# Tuning a helical minibinder against a putative pre-16S rRNA nuclease

The target, a putative pre-16S rRNA nuclease from Prochlorococcus marinus: MKYSKPKSKSILSLDIGTKRIGLAYCDSLFITVNILPALRREKNKNEFKTIKSHIKKLNLTGFIVGLPLDDKGRMTSQAFDCKTYGEYLFNELKLPFSFVNEHSSTWESENRFGVKKDKSGLIDSLSAKVILEQWIQEGPELKELMGNKQI

The starting 71-residue minibinder: DEREEMEEELEEQYRQFAKQAKSLRKFKKEVDELMGKDPELYKVLLKAFIGKYKALMSDFADFEKEEAEFQ

Backbone model:
């Protein structure tokens, strides 16, 4: 048998900030990348309700989380926060996911859109779009079995 | 044999969808570049993009249903 069914890949992208979470998603053929309103991070994780709602309504089958690494590919304190958040979100969603190393996405978002004083969260969601566009071109493949196993 | 021929046909159909998707992604980028330059042309081409996009996604949904029934 030569044919292996390609998995449909409507993916949610998250840019995890200290106060807000930027959101974007793509269709299953990767033709469009659309932003969603940014979420406010809450101590009680109430924003997970909205994330779950988007996944259900848009039939999303996986997600990615940006990791803001430094110029040498090392973890920053923000990258550790993103990693912790992403692992917790994975435990809630049980969907295929991956981290995406973002060593230039912040610069691209600010340069492409020229907005520095943005309280609406638009820059955050545009950053999630950039992360998703990068993932569409470069991967990595979403992880399901290795990331889902119980210890 | 007959199963192998069907599997090859499904793979070829998927390649054609991927090729059309790639072409449509390029078209969308060109349309988006017009937003700040020529708003009226942008509106016209965006409408054309949406029509092509909906048609392609509808055809792909039909293909996925047929593929699932084969499996």
């Amino acid at each position: 048998m030569k044919y292996s069914k390609p998995k449909s890949k409507s993916i949610l992208s998250l840019d995890i900030g200290t106060k807000r979470i930027g959101l974007a998603y793509c269709d299953s053929l990767f033709i469009t990348v659309n932003i969603l309103p940014a979420l406010r991070r809450e101590k009680n994780k109430n924003e997970f309700k909205t994330i779950k709602s988007h996944i259900k309504k848009l039939n999303l089958t996986g997600f990615i989380v940006g990791l803001p690494l430094d110029d040498k590919g090392r973890m920053t304190s923000q990258a550790f926060d993103c990693k912790t958040y992403g692992e917790y979100l994975f435990n809630e969603l049980k969907l295929p996911f991956s981290f995406v190393n973002e060593h230039s996405s912040t610069w691209e978002s600010e340069n492409r859109f020229g907005v520095k004083k943005d309280k609406s969260g638009l820059i955050d969601s545009l950053s999630a779009k950039v992360i998703l566009e990068q993932w569409i071109q470069e991967g990595p493949e979403l992880k399901e079995l290795m990331g889902n196993k119980q210890i | 044999d007959e199963r192998e021929e069907m599997e090859e046909e499904l793979e070829e159909q998927y390649r054609q969808f991927a090729k059309q998707a790639k072409s449509l992604r390029k078209f969308k980028k060109e349309v988006d570049e017009l937003m700040g330059k020529d708003p009226e042309l942008y509106k016209v081409l965006l409408k054309a993009f949406i029509g092509k996009y909906k048609a392609l996604m509808s055809d792909f949904a039909d293909f996925e249903k047929e593929e699932a029934e084969f499996q």

The site comprises the target's N-terminal loop (Met1 to Pro6, and Ser8), a loop from Asp27 to Ile31, and the strand residue Thr32. Two binder helices face it. All structures and effects described here are computed, not measured. Each mutant is made from the current lead, at first the starting design, and compared with it.

1. The mutant combining p.Val31Leu and p.Glu67Phe is predicted to keep the strength of the current lead. Binder position 31 makes no steady contact with either side chain. At 67, in helix 2, phenylalanine gives up a hydrogen bond to target Tyr3 but extends the packing from Tyr3 to Lys5 and Pro6, perhaps an even trade. Neither mutation is kept.

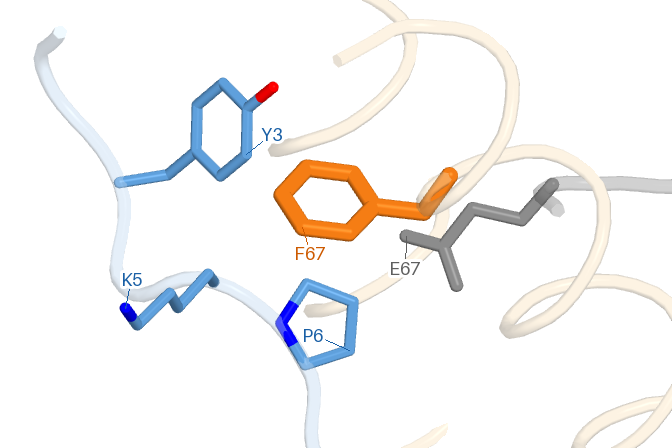
Binder p.Glu67Phe beside target Tyr3, Lys5 and Pro6, with the old side chain gray, the new one orange and target residues blue. Only one of the repeated predictions is pictured each time, with dashes for its possible hydrogen bonds; the text counts only contacts that most of the models share.

2. With p.Glu4Asp, p.Lys29Tyr and p.Leu56Asn, the design is probably a far worse binder, and it has no reliable modelled placement. In the lead, binder Glu4 has no steady partner, Lys29 grazes target Gln137, and Leu56 rests on target Leu29. Putting a polar amide against that leucine is a plausible cause, though it is not tested alone.

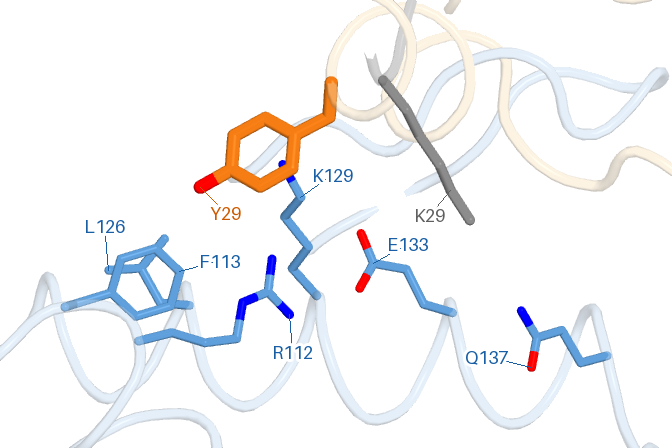
Binder p.Lys29Tyr, overlaid on the earlier pose, near target Arg112, Phe113, Leu126, Lys129, Glu133 and Gln137.

3. Adding p.Glu7Leu and p.Ala68Ile should leave predicted binding about the same. In helix 1, Leu7 retains the glutamate's packing on target Tyr3 but loses Met1, while position 68 stays out of steady contact. The lead is unchanged.

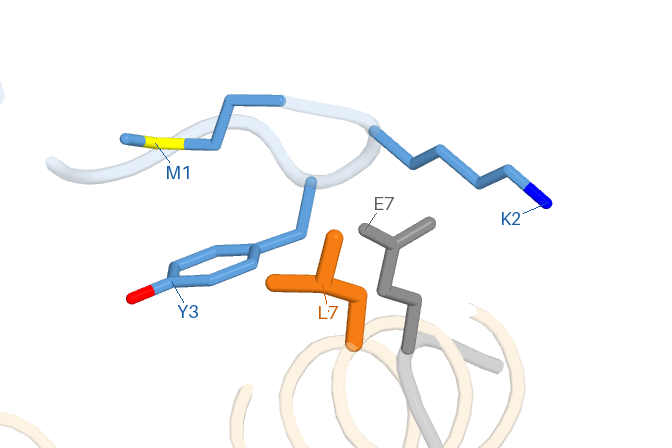
Binder p.Glu7Leu beside target Met1, Lys2 and Tyr3.

4. The mutant carrying p.Tyr42Ala and p.Leu56Val is classed as affinity-enhancing in the prediction. Position 42 has no steady target contact before or after. Where Leu56 lies against target Leu29, the shorter valine only brushes Leu29 and Ile31. These contacts do not explain the gain. This mutant becomes the current lead.

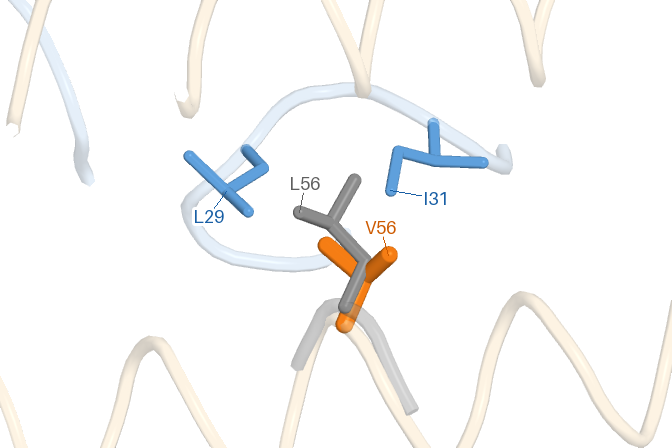
Binder p.Leu56Val beside target Leu29 and Ile31.

5. With p.Glu11Gln and p.Ala21Ile, the modelled interaction loses a great deal of strength. Gln11 exchanges packing on target Tyr3 for a bond to its backbone and contact with Lys2. Ile21 reaches target Pro6 and Leu29 as well as the alanine's partner, Ile31. However, the binder shifts: its Tyr14 and Arg15 gain contacts, while Leu10 and Met57 lose packing and Glu67 loses its bond to target Tyr3. Extra bulk at 21 may displace the helix.

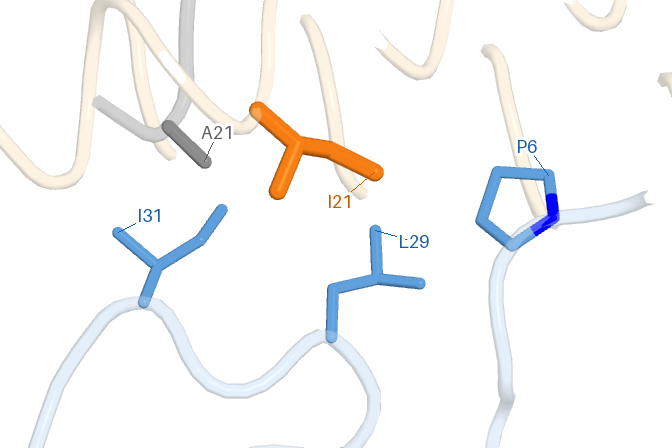
Binder p.Ala21Ile beside target Pro6, Leu29 and Ile31.

6. Together, p.Tyr14Gln, p.Arg25Trp and p.Glu64Trp probably give a far worse binder, one that cannot be docked with confidence. In the lead, Tyr14 touches target Pro6, and Glu64 has no steady partner. Arg25 hydrogen-bonds to the backbone of target Leu29 and Phe30 and lies against Phe30 and Ile31. Tryptophan is unlikely to reproduce the reach and bonding of arginine's flexible side chain.

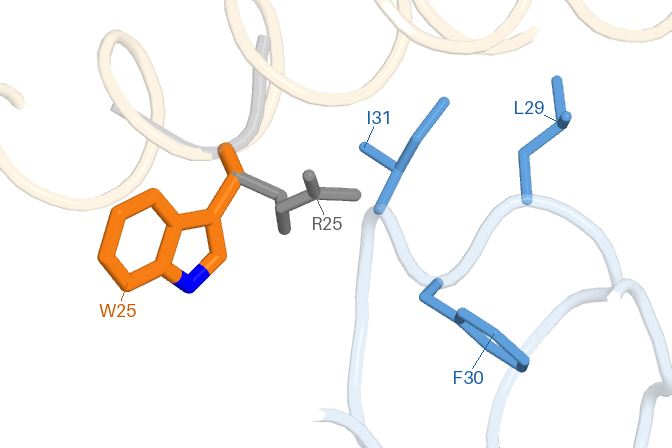
Binder p.Arg25Trp, overlaid on the earlier pose, with target Leu29, Phe30 and Ile31.

7. Adding p.Leu10Val, p.Glu11Val and p.Arg25His is expected to make binding much weaker. Val11 still touches target Tyr3, but the shortened residue 10 no longer does. His25 bonds to the backbone of target Ile31 and packs there, abandoning Leu29 and Phe30. The pose moves, and binder Glu67 also loses Tyr3, so the hold on both target loops appears to suffer.

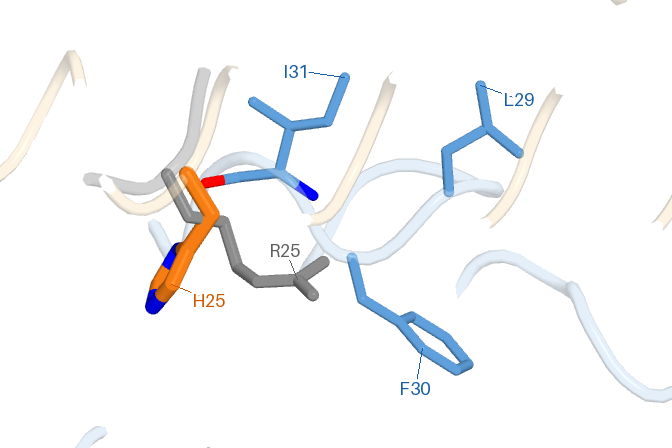
Binder p.Arg25His beside target Leu29, Phe30 and Ile31.

8. The mutant with p.Glu7Ile and p.Glu64Leu is predicted to be strongly affinity-reducing, and its position on the target is uncertain. The lead's Glu7 lies against target Tyr3, whereas Glu64 lacks a steady contact. Leucine was tolerated at 7, so isoleucine's branching near the backbone or the change at 64 could be responsible; the contacts do not decide.

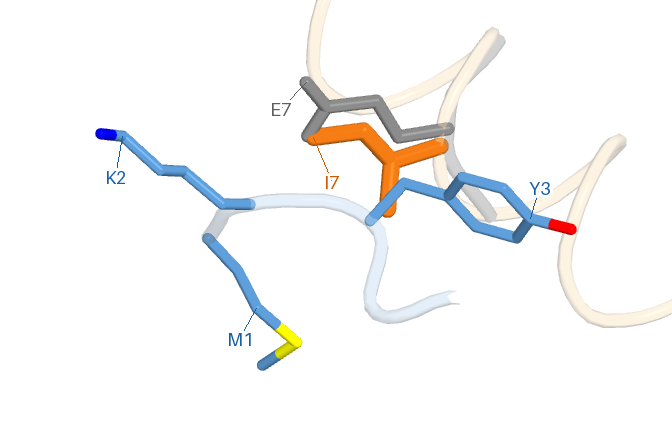
Binder p.Glu7Ile, overlaid on the earlier pose, with target Met1, Lys2 and Tyr3.

9. With p.Tyr53Trp, p.Val56Ala and p.Phe63Ser, the predicted interaction weakens sharply and no dependable pose emerges. In the lead, Tyr53 sits on target Asp27 and Ile31, Val56 grazes Leu29 and Ile31, and Phe63 grazes Tyr3. A larger ring may crowd the loop, while the smaller side chains remove hydrophobic surface from helix 2.

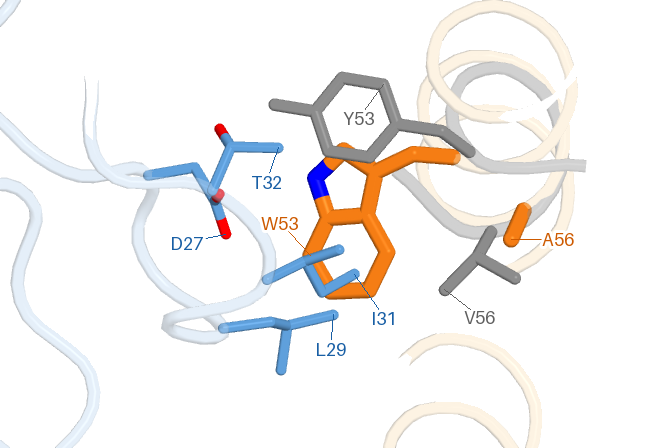
Binder p.Tyr53Trp and p.Val56Ala, overlaid on the earlier pose, with target Asp27, Leu29, Ile31 and Thr32.

10. Combining p.Glu7Trp, p.Tyr14Trp and p.Ala55Lys probably yields a better binder. Trp7 covers target Met1 as well as Tyr3. Trp14 extends the tyrosine's contact with target Pro6 to Lys5 and Leu29, bridging the two loops, while position 55 remains without a steady partner. Binder Glu64 gains a salt bridge to target Lys5 and Tyr53 gains contact with Thr32, although Arg25 loses its bond to the Phe30 backbone. The broad indole rings plausibly bury more surface, but no mutation is isolated. All three enter the current lead.

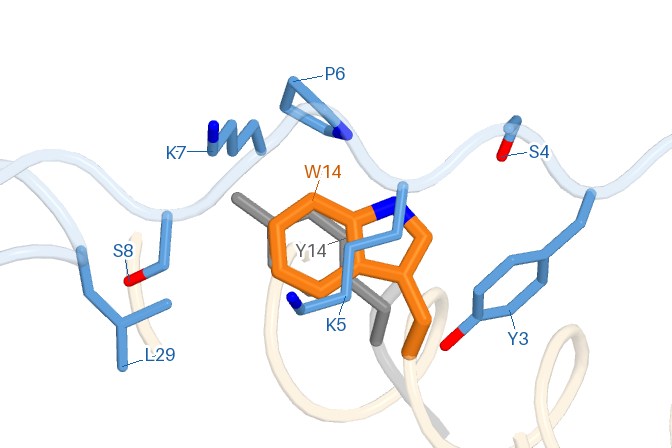
Binder p.Tyr14Trp beside target Tyr3 to Ser8 and Leu29.

11. Adding p.Glu11Asp, p.Ala21Phe and p.Phe60His should make predicted binding far weaker, and the mutant finds no convincing placement. The lead's Glu11 touches target Tyr3 and bonds to the side chain and backbone of Ser4, which aspartate may be too short to reach. Ala21 fits against target Leu29 and Ile31, where a ring could clash. Phe60 lies on target Lys5 and Leu29, and histidine offers a more polar face.

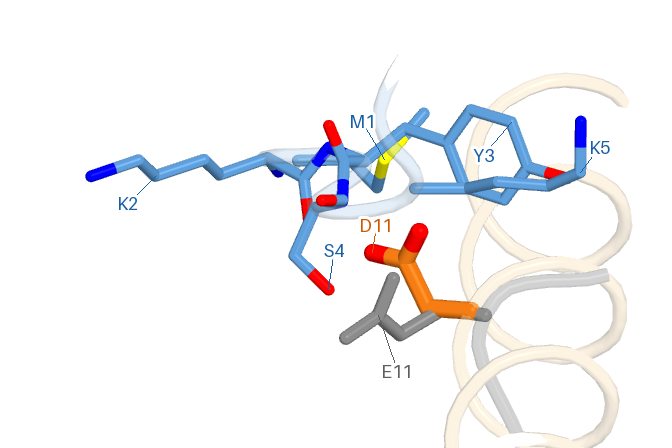
Binder p.Glu11Asp, overlaid on the earlier pose, with target Met1 to Lys5.

12. The mutant bearing p.Arg15Gln, p.Phe49Tyr and p.Glu64Tyr is classed as strongly affinity-reducing in the prediction, with no trustworthy pose. Arg15 has no steady contact in the lead. Phe49 meets target Ile31 and Thr32, where an added hydroxyl might be awkward to bury. Glu64 pairs with target Lys5 and hydrogen-bonds to Ser8, and a neutral tyrosine cannot form that salt bridge.

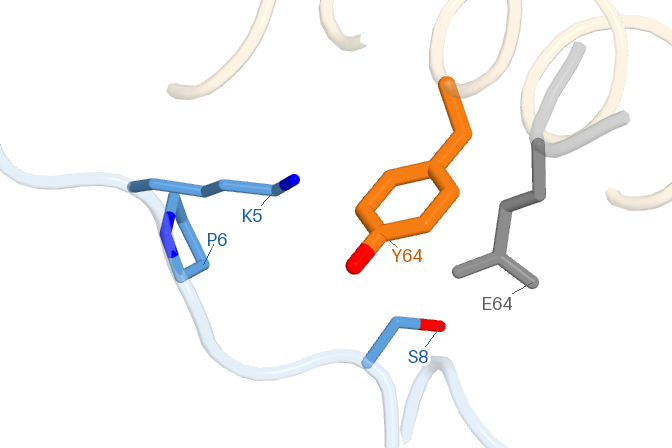
Binder p.Glu64Tyr near target Lys5, Pro6 and Ser8.

13. With p.Glu67Phe and p.Gln71Asn, the modelled interaction loses strength. Terminal position 71 has no steady contact in either form. Phe67 packs against target Lys5 and Pro6, but forfeits the glutamate's hold on Tyr3 and its salt bridge to Lys5. Binder Trp14 and Glu64 also lose their Lys5 interactions, and Leu10 leaves Tyr3. The same mutation was tolerated in mutant 1, perhaps because Glu67 then had no salt bridge to lose.

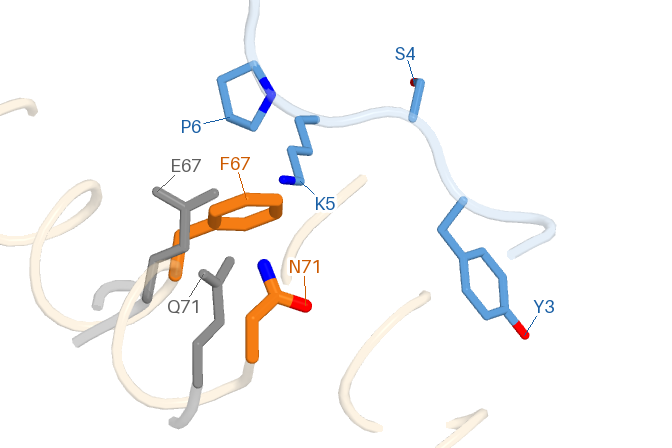
Binder p.Glu67Phe and p.Gln71Asn, shown with target Tyr3 to Pro6.

14. The combination of p.Arg15Pro, p.Arg25Thr and p.Val56Ile is probably a far worse binder, and its docking is unresolved. Arg15 has no steady partner, but proline there may disrupt helix 1. Threonine is probably too short to replace Arg25's bond to the target Leu29 backbone and its packing on Phe30 and Ile31. Any effect of enlarging Val56, which skims target Leu29 and Ile31, is obscured.

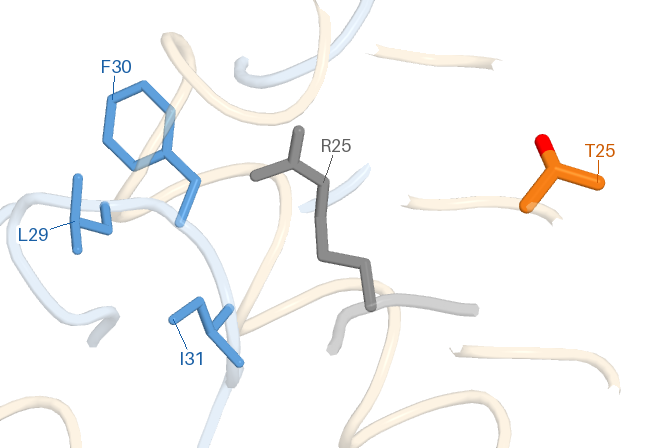
Binder p.Arg25Thr, overlaid on the earlier pose, with target Leu29, Phe30 and Ile31.

15. Adding p.Ala18Glu, p.Val31Leu and p.Val56Ile is expected to make binding tighter. Binder positions 18 and 31 remain without steady contacts. Isoleucine's extra carbon turns a glancing touch on target Leu29 and Ile31 into real packing, a likely but unproven source of the gain. Binder Glu8 and Glu11 pick up target Met1 as Trp7 releases it, and Arg25 regains the Phe30 backbone. The failure of mutant 14 thus probably lies with its other mutations. This mutant becomes the current lead.

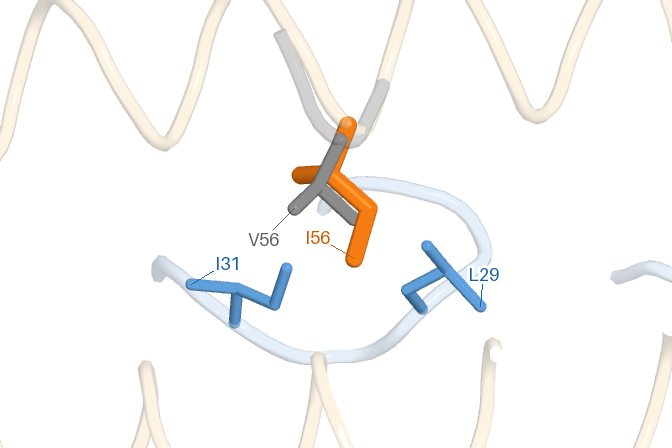
Binder p.Val56Ile beside target Leu29 and Ile31.

16. The mutant with p.Leu10Lys, p.Phe60Ile and p.Phe63Leu is predicted to be strongly affinity-reducing. Residue 10 loses target Tyr3. Ile60 keeps target Leu29, but neither it nor Leu63 touches Lys5 as the phenylalanines do, suggesting that the rings suit that lysine's hydrocarbon stem. Binder Glu4, Glu8 and Glu11 also lose interactions with target Met1.

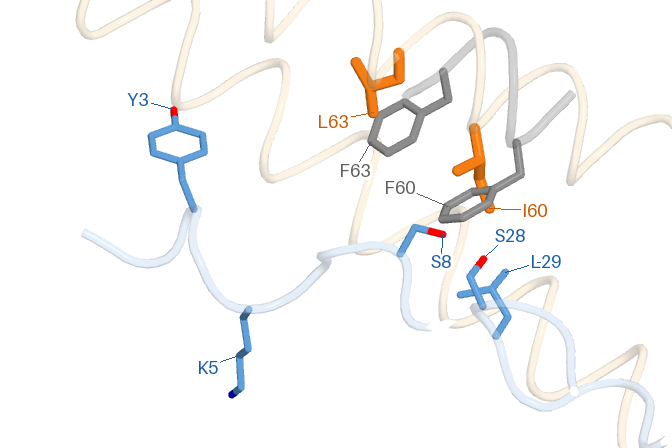
Binder p.Phe60Ile and p.Phe63Leu near target Tyr3, Lys5, Ser8, Ser28 and Leu29.

17. With p.Glu11Lys and p.Glu67Val, the computed interaction loses much of its strength. Residue 11 gives up target Met1, Tyr3 and Ser4, and residue 67 gives up Tyr3 and Lys5. New contacts from binder Phe60 to target Ser8 and from Phe70 to Tyr3 accompany further losses at binder Glu4, Glu8 and Leu10. Removing two acids and adding a base probably suits this lysine-rich loop poorly.

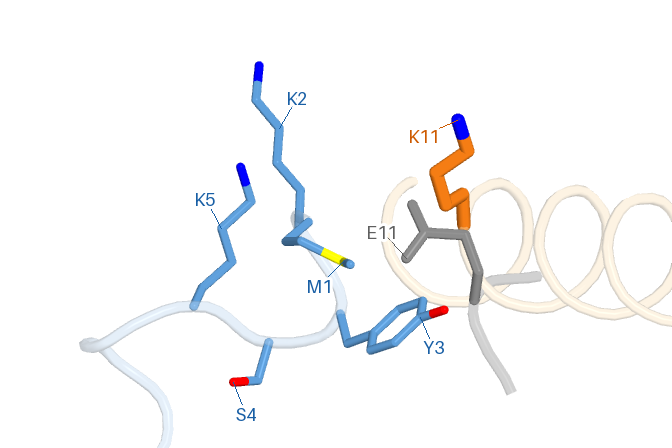
Binder p.Glu11Lys beside target Met1 to Lys5.

The best design is mutant 15, which has a confidently modelled interface and is predicted to bind far better than the start. Overall it carries p.Glu7Trp, p.Tyr14Trp, p.Ala18Glu, p.Val31Leu, p.Tyr42Ala, p.Ala55Lys and p.Leu56Ile.

Its sequence: DEREEMWEELEEQWRQFEKQAKSLRKFKKELDELMGKDPELAKVLLKAFIGKYKKIMSDFADFEKEEAEFQ

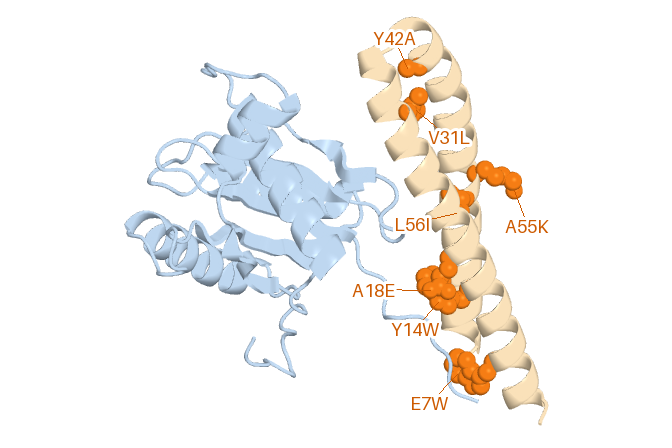
The final complex, with the target pale blue, the binder pale orange and side chains that differ from the start as orange spheres.

The predictions favor a binder that grips both target loops. Around target Leu29 and Ile31, they favor a close hydrophobic fit: small Ala21, medium-sized Leu24, Ile56 and Met57, and aromatic Phe49 and Tyr53, with Arg25 bonding to the loop's backbone. Along the target's N-terminal loop, they favor Trp7 and Leu10 against Tyr3, the rings of Trp14, Phe60 and Phe63 against Lys5, and glutamates at 11, 64 and 67 to engage Ser4, Lys5, Ser8 and Tyr3. They disfavor bulk at 21, a polar or very small residue at 56, proline within helix 1, and replacing Arg25 or those glutamates. Because every mutant carries several mutations, these preferences for single positions remain inferences.